# Changing a nanobody against an Rrf2 family regulator

The target is an Rrf2 family transcriptional regulator from the PVC group of bacteria, and the sequence used may be a single domain of it.

Target sequence: MTPYGKVAQAAISSTSLLAEHYSATGSQRLNSREIAERRQLSQAIVGKVLTTLSQVGIVTGSPGPGGGYTLARAPRLITLSEVVAPFDRLEDTLMCPFGKGWCGTGPQCPLHQKLDQLRHQVSDFLTKTTLASFQT

The site is a largely helical surface that mixes nonpolar side chains with polar and charged ones. The binder, a nanobody, meets it with all three variable loops, CDR1 to CDR3.

Starting binder: QVQLQESGGGLVQPGGSLRLSCAASGTNFRIFPMGWYRQAPGKERELVASIRFTGRTKYAESVEGRFTISRDNVKNTLYLQMNSLKPEDTAMYYCRDLFTFSWGQGTQVTVSS

Backbone model:
Amino acid sequence: MTPYGKVAQAAISSTSLLAEHYSATGSQRLNSREIAERRQLSQAIVGKVLTTLSQVGIVTGSPGPGGGYTLARAPRLITLSEVVAPFDRLEDTLMCPFGKGWCGTGPQCPLHQKLDQLRHQVSDFLTKTTLASFQT
Amino acid sequence: QVQLQESGGGLVQPGGSLRLSCAASGTNFRIFPMGWYRQAPGKERELVASIRFTGRTKYAESVEGRFTISRDNVKNTLYLQMNSLKPEDTAMYYCRDLFTFSWGQGTQVTVSS
Repeated sequence: MTPYGKVAQAAISSTSLLAEHYSATGSQRLNSREIAERRQLSQAIVGKVLTTLSQVGIVTGSPGPGGGYTLARAPRLITLSEVVAPFDRLEDTLMCPFGKGWCGTGPQCPLHQKLDQLRHQVSDFLTKTTLASFQT
Repeated sequence: QVQLQESGGGLVQPGGSLRLSCAASGTNFRIFPMGWYRQAPGKERELVASIRFTGRTKYAESVEGRFTISRDNVKNTLYLQMNSLKPEDTAMYYCRDLFTFSWGQGTQVTVSS
């Protein structure tokens, strides 16, 4: 079980590459094809990811020849939560396996407290980790 | 630290309307999904409505068509417009940050004649 879905994984994978190429004095721009090739991702998925991340201000894009994408801010200023939240339904990922049948008609399922702890740990990891982790 | 403060609850007659508000701080309100839950006496908390940064919404079957979730990213405030209220809507209503799993303290809605 992963803490985030396939599109969110692609978003982290794509932005990690942009973080590796980030420089305060002039980041190398990468287009969706370059990112897809280097990360072994679908170019269509990377394109959708970059479009959404541009809408929320995580990346900036430059059209035309010689264009591409860079991070909008230094990697240390971009949390994994900002990268994942546009794509993932984290609230749905670690659901009670019994659903409405058990939890909705009686006491909380036997796993409720443990799953709640896990959900908080996942959220804490994502909100406290930045893209700077990829610059080493 | 996430802080969520609900307001706007009260006593209302069947068929009436209320608008709930939730002031949020300490969270990435613009990007994180938000939701309203409710807990009727003797029942578990249930999702009433949620909204994502795109504006995409989701509603419990029992409230669809009557309730509307919305958000104001300038005021960092989540809303729930509740119309055509029924006695079955009587519950404590909670605001929740669906990325951090943080809860507000709740506001009571009571629908009775």

Residues are numbered sequentially along each chain, not by an antibody scheme. All structures, and all verdicts on whether binding rises, falls or holds, come from computation rather than measurement. Each step modifies the best design so far, called the reference, and is compared with it.

## Step 1: phenylalanine 101 to histidine

For phenylalanine 101 to histidine, predicted binding to the target is much lower. In the reference, this CDR3 ring rests against the target's Leu90, Glu91, Arg119 and Ser123. The variant has no reliable pose, so its contacts are unknown. Histidine is smaller and more polar, and probably covers the leucine and its neighbours less well. Phe101 stays.

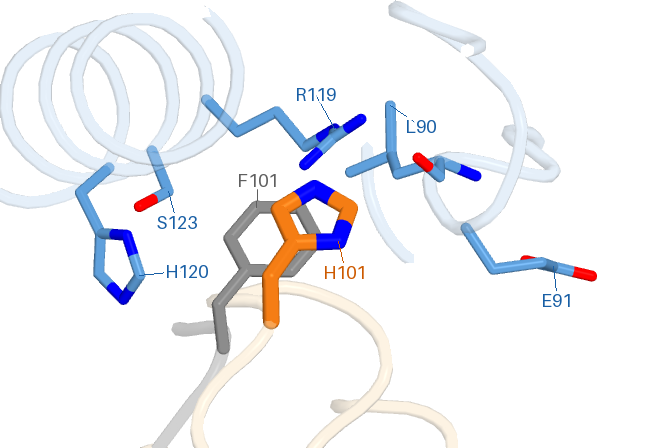
Phenylalanine 101 to histidine beside the target's Leu90, Glu91, Arg119 and Ser123, with the old side chain gray, the new one orange and target residues blue. Only one of the repeated predictions is pictured each time, with dashes for its possible hydrogen bonds; the text goes by what most predictions agree on, which may be fewer bonds.

## Step 2: isoleucine 31 to valine and serine 50 to glycine

In the presence of isoleucine 31 to valine and serine 50 to glycine, modelled binding appears greatly diminished. Ile31 in CDR1 lies against the target's Val56 and Pro86, while Ser50 in CDR2 makes no consistent contact. The variant cannot be placed with confidence. Valine may fall short of the nonpolar patch, or glycine may loosen CDR2. Neither change is kept.

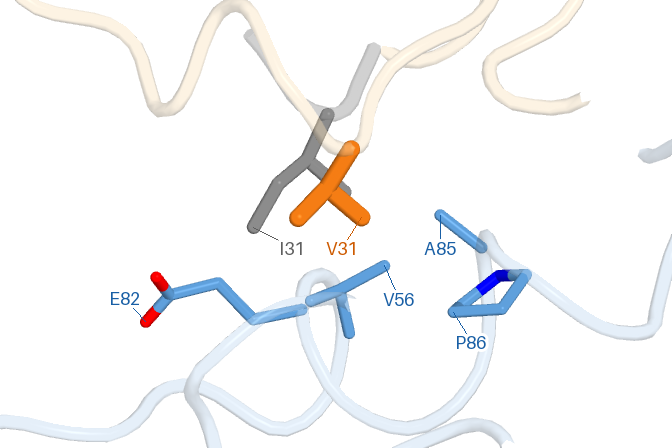
Isoleucine 31 to valine, with the target's Val56, Glu82, Ala85 and Pro86.

## Step 3: serine 50 to glutamine and phenylalanine 99 to glutamine

Introduced into this binder, serine 50 to glutamine and phenylalanine 99 to glutamine are a predicted setback for binding. Phe99 in CDR3 contacts the target's Ser81, Val84, Ala85, Leu90, Leu126 and Thr127, and its backbone hydrogen-bonds to Ser123. The variant's position is uncertain. The pair removes a ring and adds bulk at position 50, which had no stable contact, and these effects cannot be separated. The reference stands.

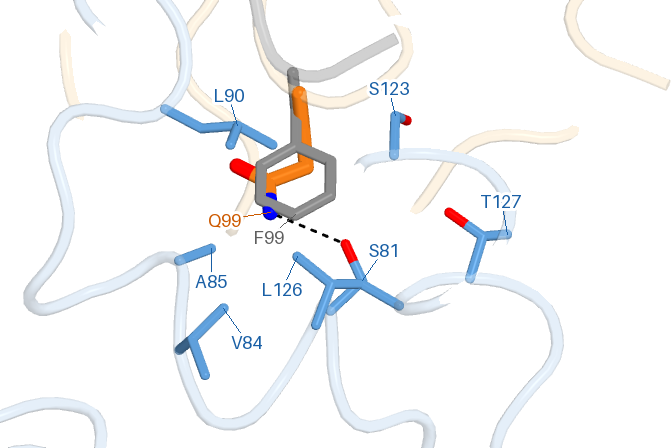
Phenylalanine 99 to glutamine, with the target's Ser81, Val84, Ala85, Leu90 and Leu126.

## Step 4: arginine 52 to valine

For arginine 52 to valine, expected binding is far lower. Arg52 in CDR2 forms a salt bridge with the target's Glu91 and a hydrogen bond to the backbone of Asp88, though it also sits near the like-charged Arg89. No dependable pose emerges with valine. A nonpolar side chain may be a poor match for such charged surroundings, and the change is dropped.

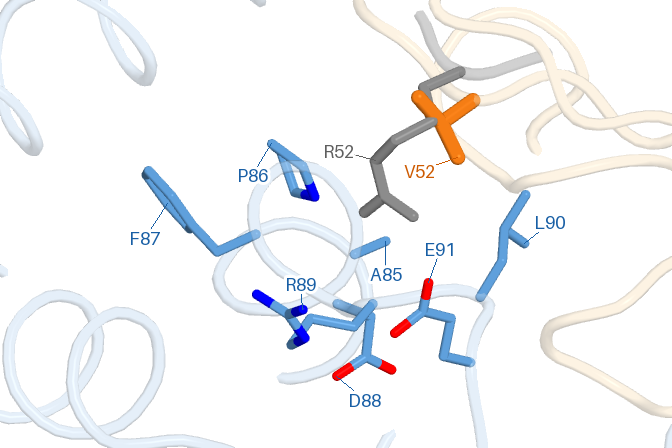
Arginine 52 to valine, with the target's Asp88, Arg89 and Glu91.

## Step 5: phenylalanine 101 to arginine

In the presence of phenylalanine 101 to arginine, predicted binding appears sharply diminished. The model cannot settle on a complex. Arginine could in principle pair with the target's Glu91, but it gives up the flat ring against Leu90 and would bring positive charge near Arg119. As with histidine, lost nonpolar packing is a plausible cause, and the binder keeps Phe101.

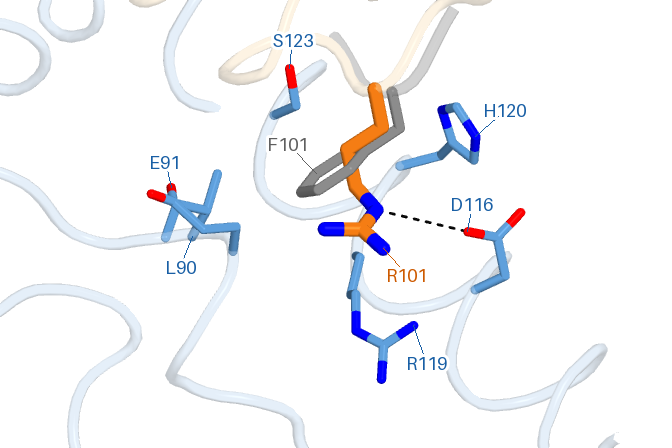
Phenylalanine 101 to arginine, with the target's Leu90, Glu91, Asp116 and Arg119.

## Step 6: leucine 98 to tyrosine

Introduced into this binder, leucine 98 to tyrosine is a major setback for computed binding. Leu98 in CDR3 touches only the target's Glu91, and the variant lacks a trustworthy pose. That modest contact does not explain so large a loss, though leucine may help shape the loop. Leu98 remains.

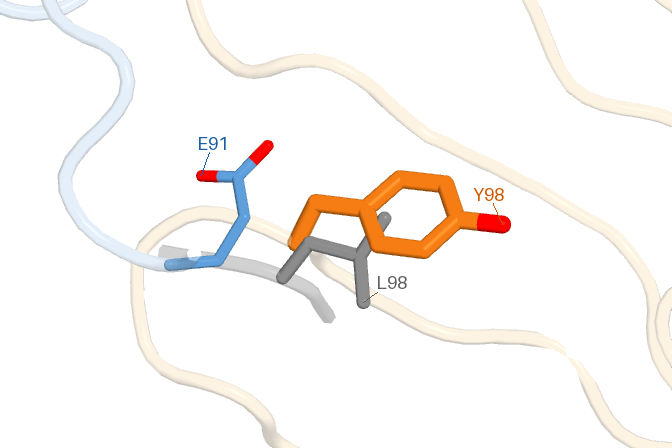
Leucine 98 to tyrosine, with the target's Glu91.

## Step 7: arginine 52 to tryptophan

For arginine 52 to tryptophan, modelled binding is much lower. Again the binder cannot be positioned reliably. Tryptophan cannot reproduce the salt bridge to the target's Glu91, and since the much smaller valine also fares badly, hydrophobic character seems a likelier problem than size alone. The reference is unchanged.

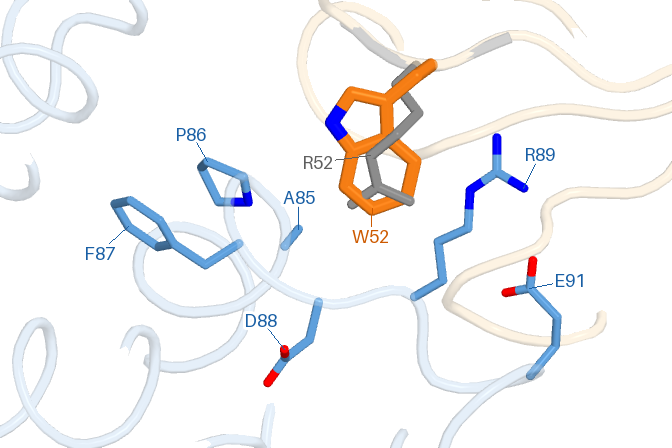
Arginine 52 to tryptophan, with the target's Pro86, Asp88, Arg89 and Glu91.

## Step 8: leucine 98 to histidine and phenylalanine 101 to tryptophan

In the presence of leucine 98 to histidine and phenylalanine 101 to tryptophan, expected binding appears strongly diminished. Both original CDR3 residues lean on the target's Glu91, and the variant yields no credible arrangement. Two bulkier rings may crowd this spot, but either change could be responsible. Both are discarded.

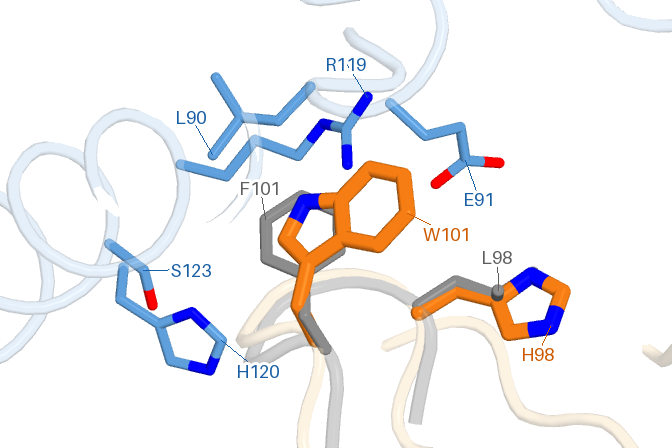
Leucine 98 to histidine and phenylalanine 101 to tryptophan, with the target's Leu90, Glu91, Arg119 and His120.

## Step 9: phenylalanine 53 to tryptophan

Introduced into this binder, phenylalanine 53 to tryptophan is a predicted improvement for binding. Phe53 in CDR2 sits on the target's Val56 and Pro86. Tryptophan keeps both contacts, extends to Thr52 and Gln55, and hydrogen-bonds to the backbone of Pro86. The larger ring, with an NH donor that phenylalanine lacks, appears to suit a nonpolar patch bordered by an available carbonyl. This design becomes the reference.

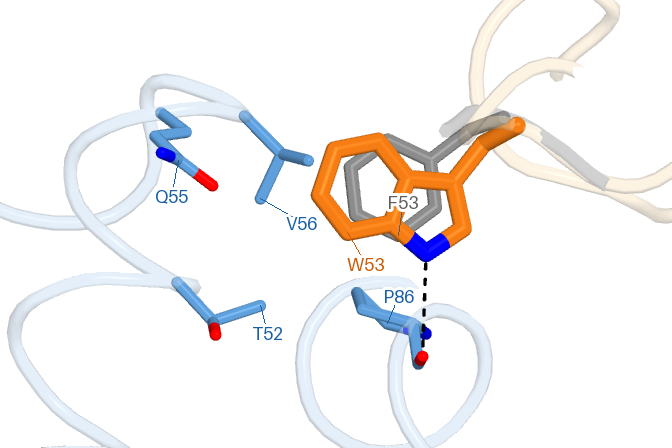
Phenylalanine 53 to tryptophan, with the target's Thr52, Gln55, Val56 and Pro86.

## Step 10: phenylalanine 32 to tyrosine and phenylalanine 99 to glutamine

For phenylalanine 32 to tyrosine with phenylalanine 99 to glutamine, predicted binding is higher. In CDR1, Tyr32 keeps the old ring's contacts with the target's Ser81 and Ala85, reaches Glu82, and adds a hydrogen bond to Ser81. Gln99 gives up packing on Leu90, Leu126 and Thr127, but it too hydrogen-bonds to Ser81, while retaining the Ala85 contact and the backbone bond to Ser123.

Elsewhere, the binder's Asn28 gains a hydrogen bond to the target's Glu82, Phe101 gains a backbone bond to His120 and packing on Ser123, and Ile31 leaves Ala85. Polar partners for Ser81 plausibly outweigh the lost packing, although neither change can be credited alone. Gln99 also featured in step 3, with a different partner and without Trp53, so that setback did not rule it out. Both changes are carried forward.

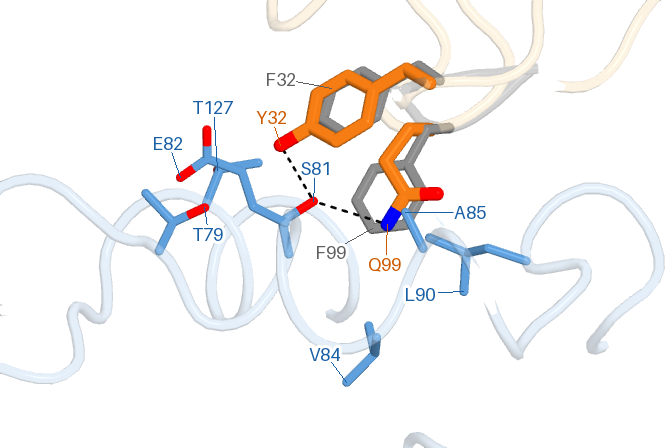
Phenylalanine 32 to tyrosine and phenylalanine 99 to glutamine, with the target's Ser81, Glu82, Ala85 and Leu90.

## Step 11: arginine 96 to methionine

In the presence of arginine 96 to methionine, computed binding appears diminished. In the current reference, Arg96 in CDR3 forms a salt bridge with the target's Asp116. Methionine is also long and flexible, but it is uncharged and makes no lasting contact. The lost charge pair is the likely cause, and Arg96 is retained.

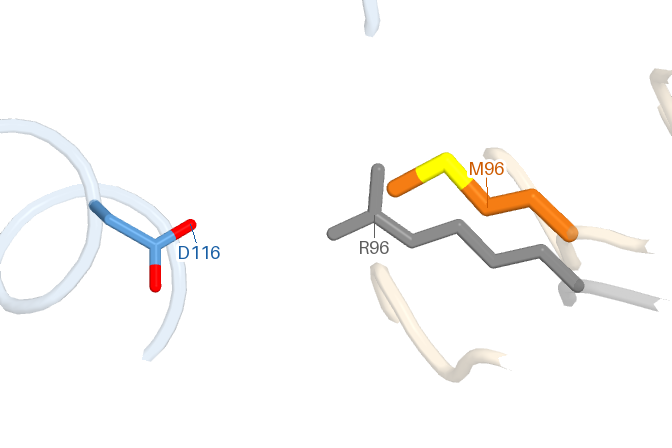
Arginine 96 to methionine, with the target's Asp116.

## Step 12: arginine 52 to glycine and leucine 98 to threonine

Introduced into this binder, arginine 52 to glycine and leucine 98 to threonine are a large predicted setback. By now Arg52 no longer bridges to the target's Glu91 and instead lies against the like-charged Arg89, while Leu98 still touches Glu91. The variant has no well-defined pose. Any relief of repulsion may be outweighed by a more flexible CDR2 or the loss of leucine. Neither change is adopted.

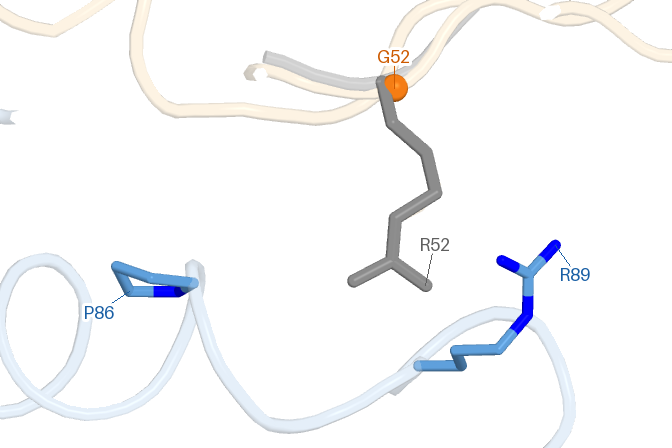
Arginine 52 to glycine, laid onto the reference pose, with the target's Pro86 and Arg89.

## Step 13: proline 33 to arginine and phenylalanine 101 to histidine

For proline 33 to arginine with phenylalanine 101 to histidine, expected binding is far lower. Pro33 in CDR1 only grazes the target's Glu91, whereas Phe101 now contacts Leu90, Glu91, Arg119, His120 and Ser123. The variant's placement is unresolved. Histidine alone was costly in step 1, so this result says little about Arg33 itself. The reference stays.

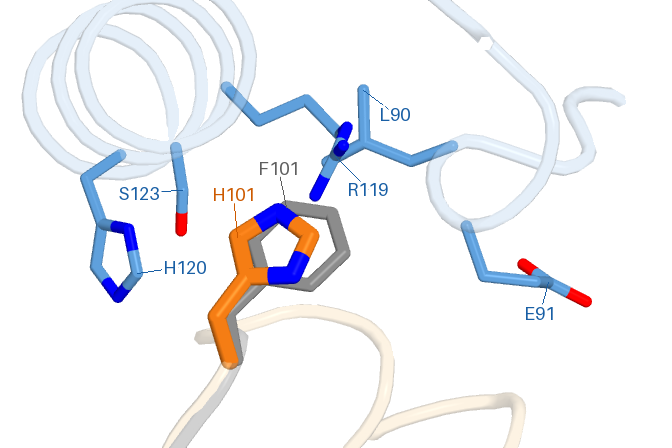
Phenylalanine 101 to histidine, laid onto the reference pose, with the target's Leu90, Glu91, Arg119 and His120.

## Step 14: asparagine 28 to serine and arginine 52 to aspartate

In the presence of asparagine 28 to serine and arginine 52 to aspartate, predicted binding appears enhanced. Ser28 in CDR1 preserves the asparagine's hydrogen bond and packing with the target's Glu82. Asp52 makes only marginal contact with Arg89, so it removes a like-charge pairing without forming a salt bridge. The binder also gains packing of Ile31 on Glu82, Pro33 on Arg89 and Gln99 on Leu90, while Phe101 loses its backbone bond to His120.

Relieved repulsion, with position 52 still polar, is a reasonable explanation, but the serine's share is unknown. Both changes enter the reference.

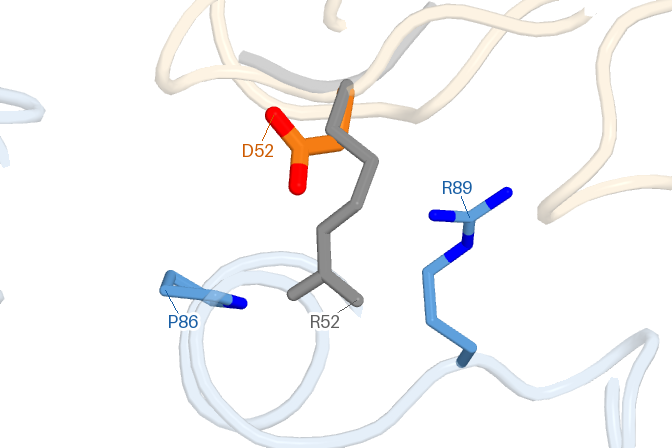
Arginine 52 to aspartate, with the target's Pro86 and Arg89.

## Step 15: serine 28 to histidine

Introduced into this binder, serine 28 to histidine is a setback for modelled binding. Histidine still hydrogen-bonds to and lies against the target's Glu82. The losses are nearby, where the binder's Ile31 parts from the target's Ile58 and Tyr32 from Glu82. The bulkier side chain may nudge CDR1 out of its close fit. Ser28 is kept.

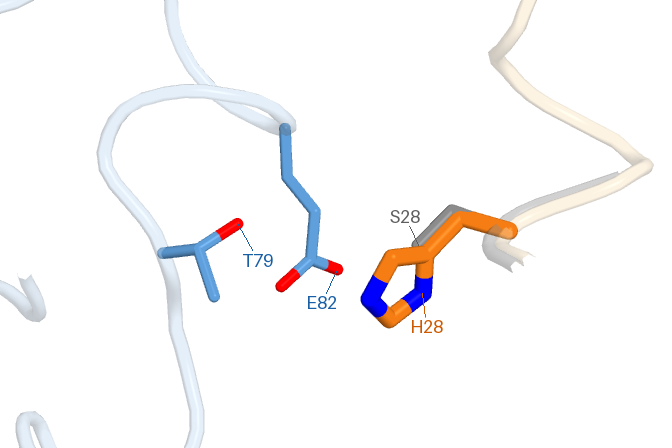
Serine 28 to histidine, with the target's Thr79 and Glu82.

## Step 16: tryptophan 53 to leucine and glutamine 99 to phenylalanine

For tryptophan 53 to leucine with glutamine 99 to phenylalanine, predicted binding is much lower. The model finds no convincing complex. Leucine cannot supply tryptophan's broad surface or its hydrogen bond to the target's Pro86, and phenylalanine cannot supply glutamine's bond to Ser81. Either loss could contribute, and both changes are set aside.

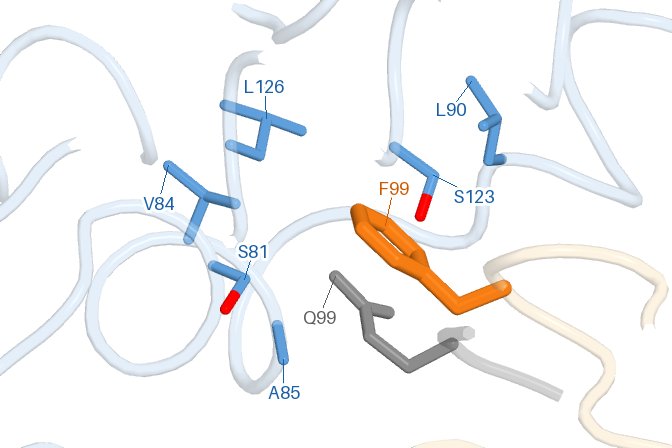
Glutamine 99 to phenylalanine, with the target's Ser81, Val84, Ala85, Leu90 and Leu126.

## The resulting design

The best design is the one from step 14, which differs from the start by Ser28, Tyr32, Asp52, Trp53 and Gln99. Its predicted binding is far better than the starting binder's, and its interface is modelled with confidence.

Final binder: QVQLQESGGGLVQPGGSLRLSCAASGTSFRIYPMGWYRQAPGKERELVASIDWTGRTKYAESVEGRFTISRDNVKNTLYLQMNSLKPEDTAMYYCRDLQTFSWGQGTQVTVSS

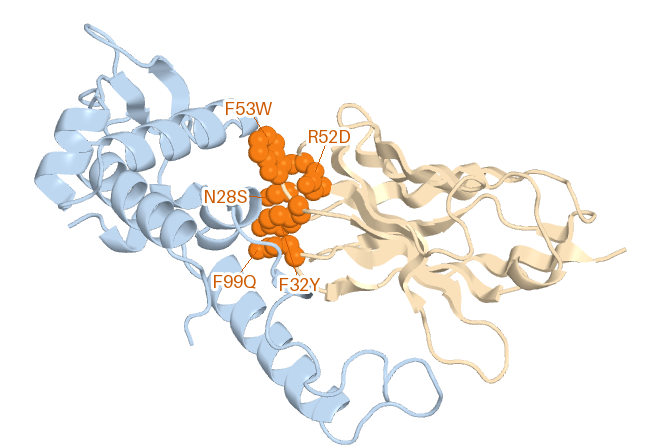
The whole final complex, with the target pale blue, the binder pale orange and the side chains that differ from the start as orange spheres.

## What this target wants from a binder

The predictions favor nonpolar packing in two places. The patch around the target's Val56 and Pro86 takes the binder's Ile31 and Trp53, the latter also bonding to the backbone, with Arg30 hydrogen-bonding to the backbone of nearby Gln55. The surface around the target's Leu90, Glu91 and Arg119 takes Phe101 and the neighbouring Leu98, and every design replacing either is predicted to be far worse.

Elsewhere they favor matched polar groups: Tyr32 and Gln99 for the target's Ser81, a small hydrogen-bonding residue at binder position 28 for Glu82, and Arg96 where it can reach Asp116. Near the target's Arg89, aspartate at binder position 52 is the favored option, though the evidence for it, as for Tyr32 and Gln99, comes from paired changes.

The predictions argue against hydrophobic residues at binder position 52, histidine or arginine at 101, tyrosine at 98, a bulky histidine at 28, and loss of the charge at 96.